# Fitting a helical minibinder to a winged-helix surface

The site on this winged helix-turn-helix domain-containing protein from Halieaceae poses a problem of mixed charge. Arginines and a lysine lie close to acidic side chains, with tyrosines among them, so a binder must place its own charges without crowding like against like. The structures and binding effects described here are a model's predictions, presumably reasonable, and none has been measured.

Target sequence: MVRFRIGTVDFFPEAYEVRVAGKPERMQPQVRNVLLCLVRNRGEVVSRETLMKEAWNGRYATDECLTRCIYLLRKQLRDNGLLETVPRIGYCLHNQGHADAPAPPVPPPFTQDPGKRERQPPGSSWFC

Starting binder: QSYLTTEEALEDLYQMFEDMLDNYPEFSDRRKEILKRLREKLKKNDELIEAYKNPEDDDEVFEAAKSFFDKVLELFKQ

Predicted complex (target, then binder):
Amino acid sequence: MVRFRIGTVDFFPEAYEVRVAGKPERMQPQVRNVLLCLVRNRGEVVSRETLMKEAWNGRYATDECLTRCIYLLRKQLRDNGLLETVPRIGYCLHNQGHADAPAPPVPPPFTQDPGKRERQPPGSSWFC
Amino acid sequence: QSYLTTEEALEDLYQMFEDMLDNYPEFSDRRKEILKRLREKLKKNDELIEAYKNPEDDDEVFEAAKSFFDKVLELFKQ
């Protein structure tokens, strides 16, 4: 599976999960989409408008929906300092930086549940 | 799983308020003032700090933080 290292956290976009100290954590679909957009543009500032357009696939979303996703994402990344708010502009997921050594093979994740896309109705509750 | 200190919870909540304030471009000129007031009032809100440290539901914590943020922001509206 595709894997992105973000600090001490591994992101598996196809499985909709992150792994922290080897333990998998499921991601809400919108949080996963926000993170994927940031990862694809790693090292660059992504505007709030771009994040909302790409992560919601053209569906209606409020600025608060994005703010909620960033909050949840910071928690799952264990606030490792790589996700920066660029005030009034957007967000940047900084590069991992050069590791001390080439990344050793990461053991395959345990097969608990295959990543599953959670269904979120369009125009969900007021907090999104 | 992880036990947050009060200081760690405060810093996380401060970051949330910075993110929320970007939803209000009309307050850009008062960003520092508003964030300072949010920090001052947050330190006295043991309920929100405790909810953040021991969340039952992350969405409910976000709602509580947003409600607190909105109340403080009302002090700056005309």
């Amino acid at each position: 599976m595709v894997r992105f290292r973000i600090g001490t956290v591994d992101f598996f976009p196809e499985a909709y999960e992150v792994r922290v100290a080897g333990k998998p954590e499921r991601m809400q679909p919108q949080v996963r989409n926000v993170l994927l957009c940031l990862v694809r543009n790693r090292g660059e500032v992504v505007s709030r408008e771009t994040l909302m357009k790409e992560a919601w696939n053209g569906r209606y979303a409020t600025d608060e929906c994005l703010t909620r996703c960033i909050y949840l994402l910071r928690k799952q990344l264990r606030d490792n300092g790589l996700l920066e708010t660029v005030p009034r502009i957007g967000y940047c997921l900084h590069n991992q930086g050069h590791a001390d050594a080439p990344a050793p093979p990461v053991p395959p994740p345990f097969t608990q549940d295959p990543g599953k896309r959670e269904r979120q109705p369009p125009g969900s509750s007021w907090f999104c | 799983q992880s036990y947050l200190t009060t200081e760690e919870a405060l810093e996380d909540l401060y970051q949330m308020f910075e993110d929320m304030l970007d939803n209000y471009p009309e307050f850009s000129d008062r960003r520092k003032e508003i964030l300072k007031r949010l920090r001052e009032k947050l330190k006295k809100n043991d309920e929100l700090i405790e909810a953040y440290k021991n969340p039952e539901d992350d969405d409910e914590v976000f709602e509580a933080a947003k409600s607190f943020f909105d109340k403080v922001l009302e002090l700056f509206k005309q």

The 78-residue binder begins with helix 1 against target R74, T85 and P87, and helix 4 against target E64, R68 and Y71. Each variant is built on the running best and compared with it.

## 1. N23L/K66S

N23L/K66S is computed to be strongly unfavorable. In helix 1, binder N23 hydrogen-bonds to target R48 and T67, while K66 in helix 4 rests against target E64. Leucine cannot make those bonds, and serine lacks lysine's reach and charge. The variant has no reliable placement, and either substitution could be responsible.

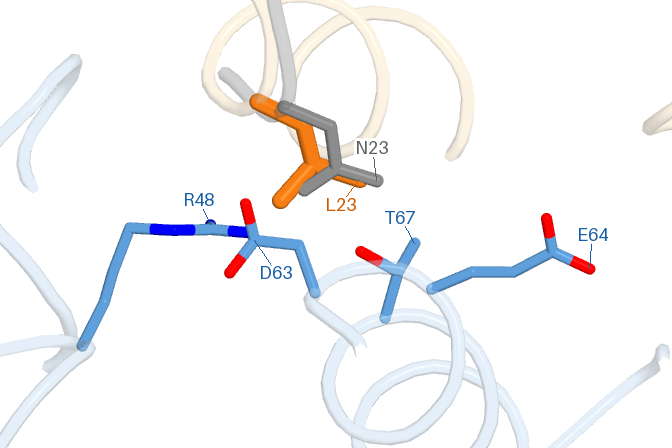
N23L laid onto the earlier pose near target R48, D63, E64 and T67, with the old side chain gray, the new one orange and target residues blue. These views use one predicted model apiece and draw its polar contacts as dashes; the discussion ignores those that don't recur across predictions.

## 2. D12E

With D12E, predicted binding is stronger. The helix 1 aspartate offers only a like charge near target D79. Glutamate keeps that neighbor but packs against it and forms a salt bridge with target K75, presumably thanks to its extra methylene. This becomes the running best.

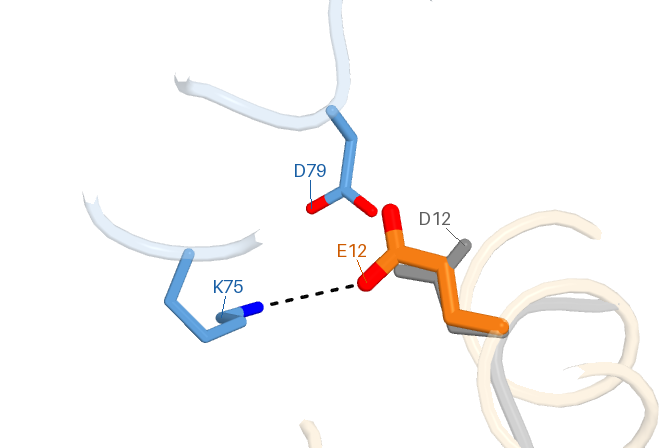
D12E beside target K75 and D79, with the old binder laid onto the new pose.

## 3. P55Q/D59E

P55Q/D59E leaves predicted binding about the same. Binder loop position 55 makes no lasting contact either way. In helix 4, E59 keeps the aspartate's salt bridge to target R68 and adds a hydrogen bond to target Q28 as the pose shifts. The extra bond brings no net gain, and the pair is not kept.

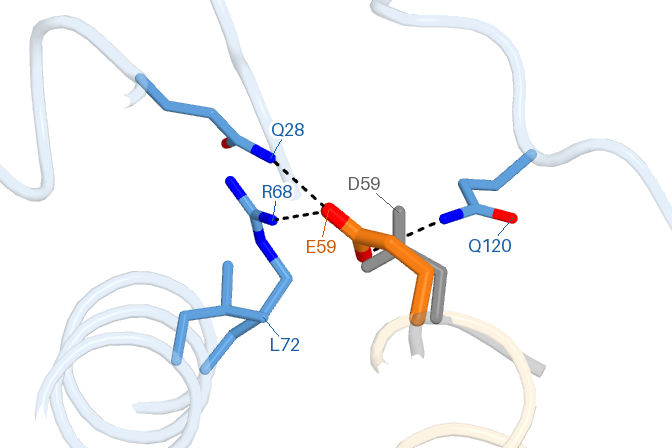
D59E near target Q28, R68 and L72, with the old binder laid onto the new pose.

## 4. E63Q

E63Q is computed to be roughly neutral. Binder E63, in helix 4, sits near the like-charged target E64, which glutamine only grazes in a shifted pose. That repulsion apparently costs little, and E63 stays.

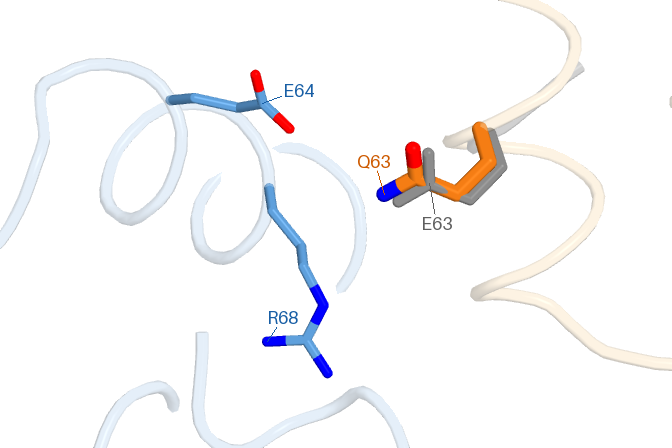
E63Q beside target E64 and R68.

## 5. E12F/E63F

Predicted binding is much weaker with E12F/E63F. Binder F12 still packs on target D79 but cannot pair with K75, and binder F63 hardly reaches target E64. The pose moves, and binder D58 trades packing on target Y71 for a salt bridge to K75. Losing E12 is a plausible cause, though F63 may contribute.

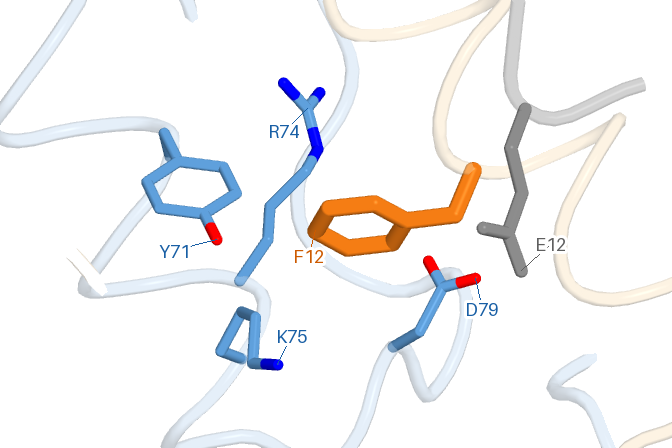
E12F among target Y71, R74, K75 and D79.

## 6. Q1H/D59Y

Q1H/D59Y makes little difference to predicted binding and is not retained. Binder H1 brushes target K75 and R78, where the terminal glutamine had no steady partner. Binder Y59 gives up the salt bridge to target R68 but packs on Q28, R68 and L72 and hydrogen-bonds to Q28. These contacts may compensate for the lost charge.

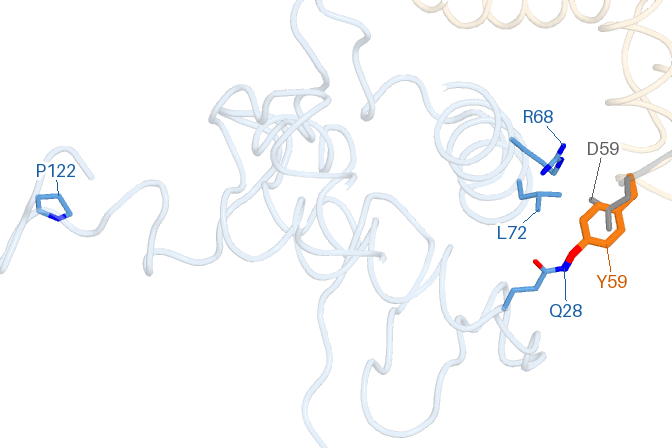
D59Y near target Q28, R68 and L72.

## 7. D19Q/D22E

D19Q/D22E is computed to be very unfavorable. In helix 1, binder D19 pairs with target R74, hydrogen-bonds to T85 and packs on Y91. Binder D22 lies against target P87 and bonds to the R88 backbone. Both replacements are longer, and glutamine also drops the charge, so a close polar fit may be disrupted. The model cannot place this variant with confidence.

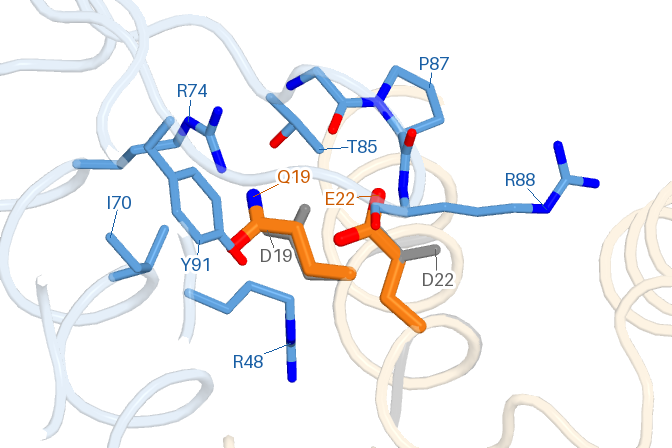
D19Q/D22E laid onto the earlier pose near target R74, T85, P87, R88 and Y91.

## 8. E12D/R31Y

E12D/R31Y gives far weaker predicted binding. Shortening binder residue 12 loses the bridge to target K75. In helix 2, Y31 packs on target R88, replacing a like-charge approach, but the pose shifts and binder D19 and D58 lose their packing on target Y91 and Y71, respectively. E12D alone would merely restore the starting design, so the larger drop suggests that Y31 adds a cost.

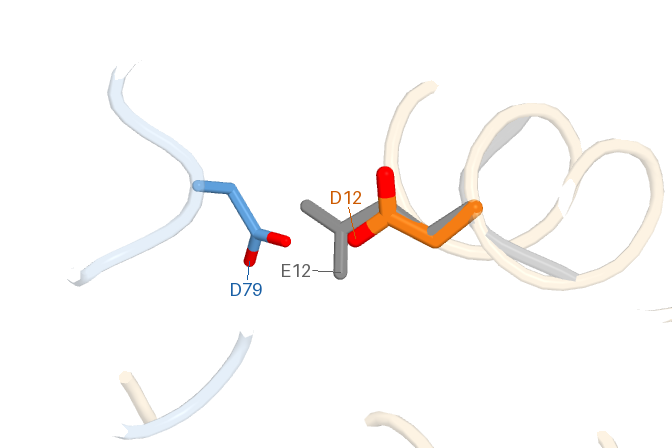
E12D beside target D79, with the old binder laid onto the new pose.

## 9. E8Y/S28A

For E8Y/S28A, predicted binding is weaker. Binder position 8 in helix 1, previously without a steady contact, now packs on and hydrogen-bonds to target D79. Binder loop residue 28 skims target R88 as either serine or alanine. Meanwhile binder E12 loses its bridge to target K75, which may outweigh the tyrosine's contribution.

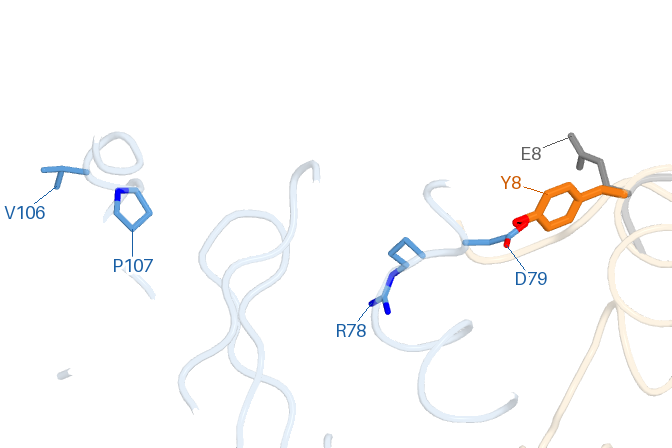
E8Y near target R78 and D79.

## 10. D59V/K66E

D59V/K66E is computed to be highly unfavorable, and no dependable pose emerges. Valine removes the binder's salt bridge to target R68, while E66 puts an acid where lysine paired with target E64. Since the Y59 variant tolerates losing the R68 bridge, the charge reversal is the likelier culprit, though valine is not cleared.

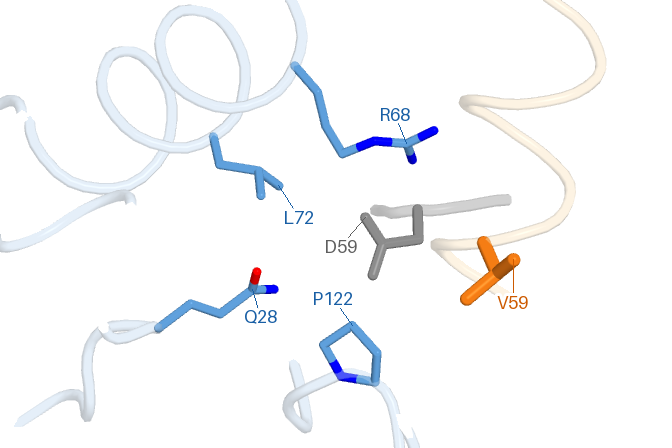
D59V laid onto the earlier pose near target Q28, R68 and L72.

## 11. E12S/R31Y

Predicted binding falls sharply with E12S/R31Y. Serine lacks the length and charge that let binder E12 pair with target K75, and tyrosine again replaces the binder arginine near target R88. The docking is too uncertain to reveal new contacts or divide the cost.

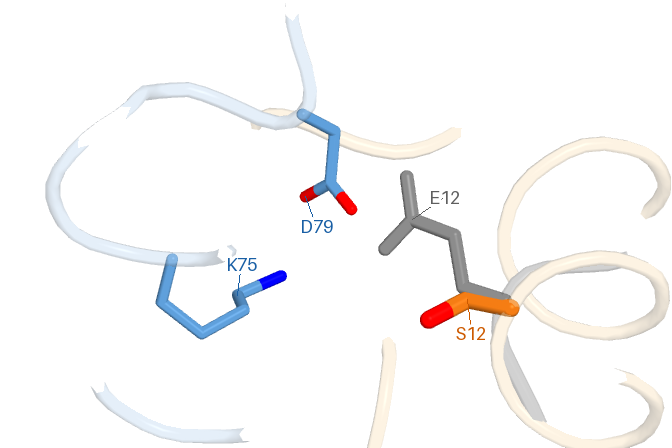
E12S laid onto the earlier pose beside target K75 and D79.

## 12. N23K

N23K alone makes predicted binding much weaker, leaving no credible pose. Binder N23 packs on target D63 while bonding to R48 and T67. Lysine might suit D63, but it is longer, cannot accept a hydrogen bond and brings positive charge toward R48. Together with the leucine variant, this suggests a need for a compact polar group.

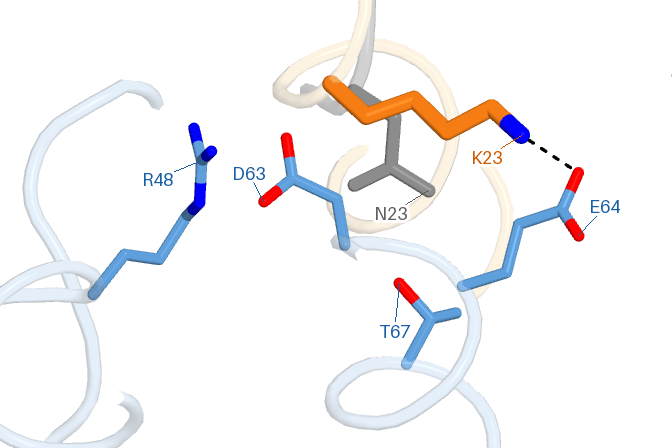
N23K near target R48, D63, E64 and T67.

## 13. Q15H

Q15H is computed to be markedly unfavorable. Binder Q15, in helix 1, lies along target R74 and hydrogen-bonds to T85. Histidine holds neither contact, the pose shifts, and binder E12 loses target K75. The rigid ring probably cannot reproduce the flexible amide's reach.

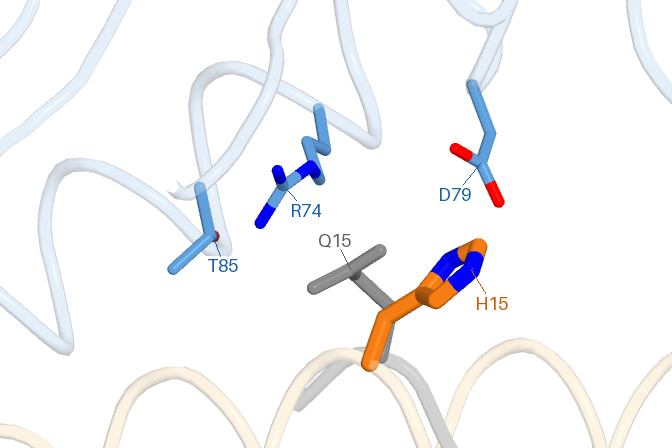
Q15H near target R74, D79 and T85.

## 14. E8L/Q15D

E8L/Q15D greatly weakens predicted binding. Binder position 8 has no steady contact before or after, and D15 loses glutamine's hold on target R74 and T85. In the altered pose, binder D19 hydrogen-bonds to target Y91 instead of T85, and binder E12 no longer packs on target D79. Aspartate may be too short, even with an arginine nearby, although its effect is not isolated.

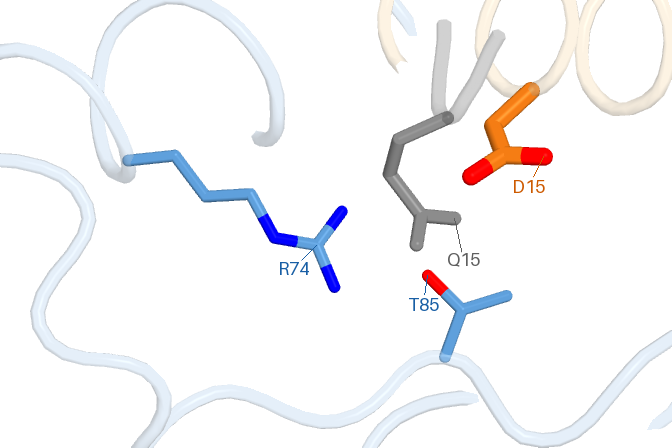
Q15D beside target R74 and T85.

## 15. D19S

With D19S, predicted binding is far weaker. The binder loses its salt bridge to target R74 and this residue's bond to T85, and S19 bonds instead to target Y91 and, through backbone, R48. Binder D22 gains a bridge to target R48, but binder E12, Q15 and D22 lose target K75, R74 and P87, respectively. The carboxylate at 19 appears to hold helix 1 in register.

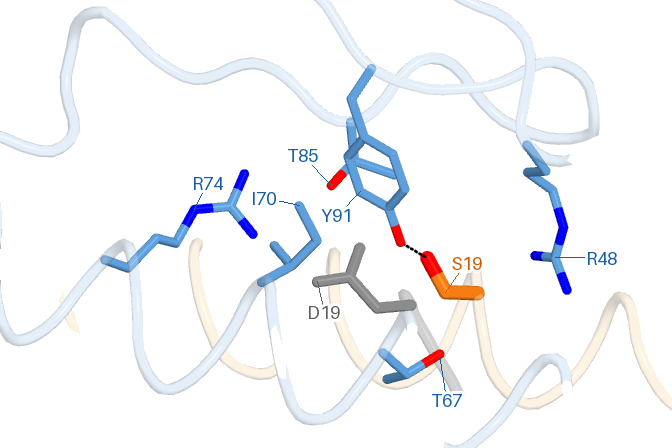
D19S among target R48, R74, T85 and Y91.

## 16. S28D/D58Q

S28D/D58Q is computed to be favorable. Binder D28 packs on target R88, which serine only skimmed, and its charge should suit that neighbor. In helix 4, Q58 keeps the aspartate's packing on target Y71, adds a hydrogen bond to it and reaches K75. Binder Y52 also gains target Y71 and binder D59 bonds to target Q28, although binder D19 loses its packing on target Y91. Neither substitution can be credited alone, and both enter the running best.

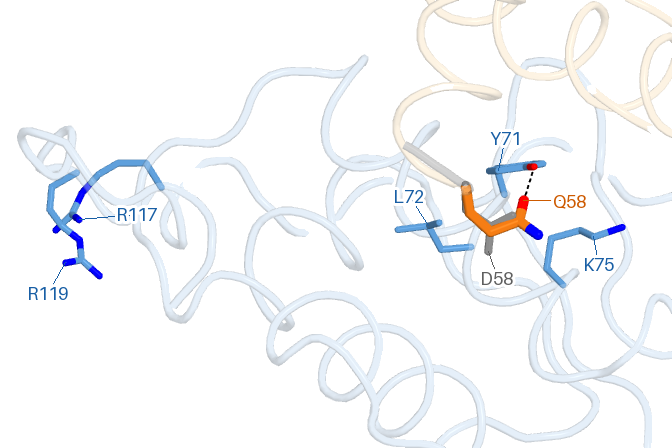
D58Q near target Y71, L72 and K75.

## 17. S67K

S67K leaves predicted binding essentially unchanged. Neither side chain at this helix 4 position steadily contacts the target, which probably explains the indifference. Serine stays.

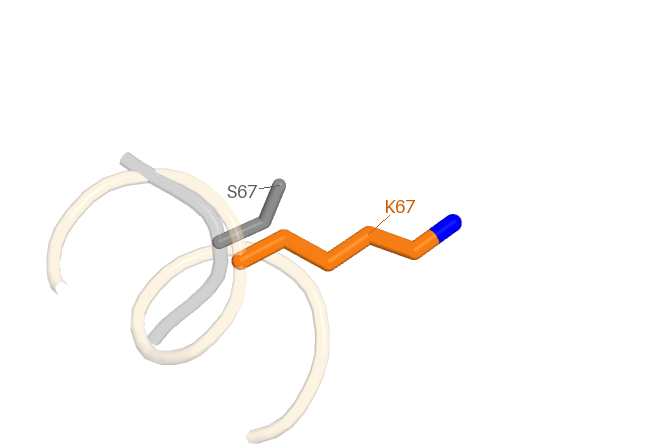
S67K, with no target residue close enough to draw.

## What this target wants from a binder

The best design overall is variant 16, carrying D12E/S28D/D58Q. Its interface is modelled with confidence, and its predicted binding is much stronger than that of the starting design.

Final binder: QSYLTTEEALEELYQMFEDMLDNYPEFDDRRKEILKRLREKLKKNDELIEAYKNPEDQDEVFEAAKSFFDKVLELFKQ

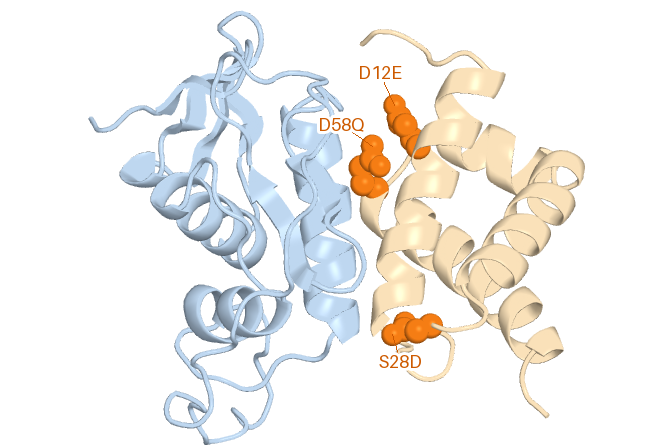
The final complex, with the target pale blue, the binder pale orange and side chains that differ from the start as orange spheres.

The predictions favor a precisely spaced polar face on binder helix 1: a long acid at 12 for target K75, glutamine at 15 and aspartate at 19 for target R74 and T85, and a compact amide at 23 for target R48 and T67. Binder D22 holds target P87 and R88, though it is never changed alone.

Around target Y71, the model places binder M16, Y52 and F62, all untested by substitution, and favors Q58 in combination with D28 at target R88. Binder K66 complements target E64, and both variants that replace it, each with a second substitution, are computed to be much weaker. There is more latitude at binder 59, where glutamate and tyrosine appear tolerated, and for Q63 or K67.

The predictions argue against shortening or neutralizing binder 12 and 19, putting histidine or aspartate at 15, lysine at 23, and probably tyrosine at 31. Above all, they disfavor new contacts that come at the expense of the helix 1 network.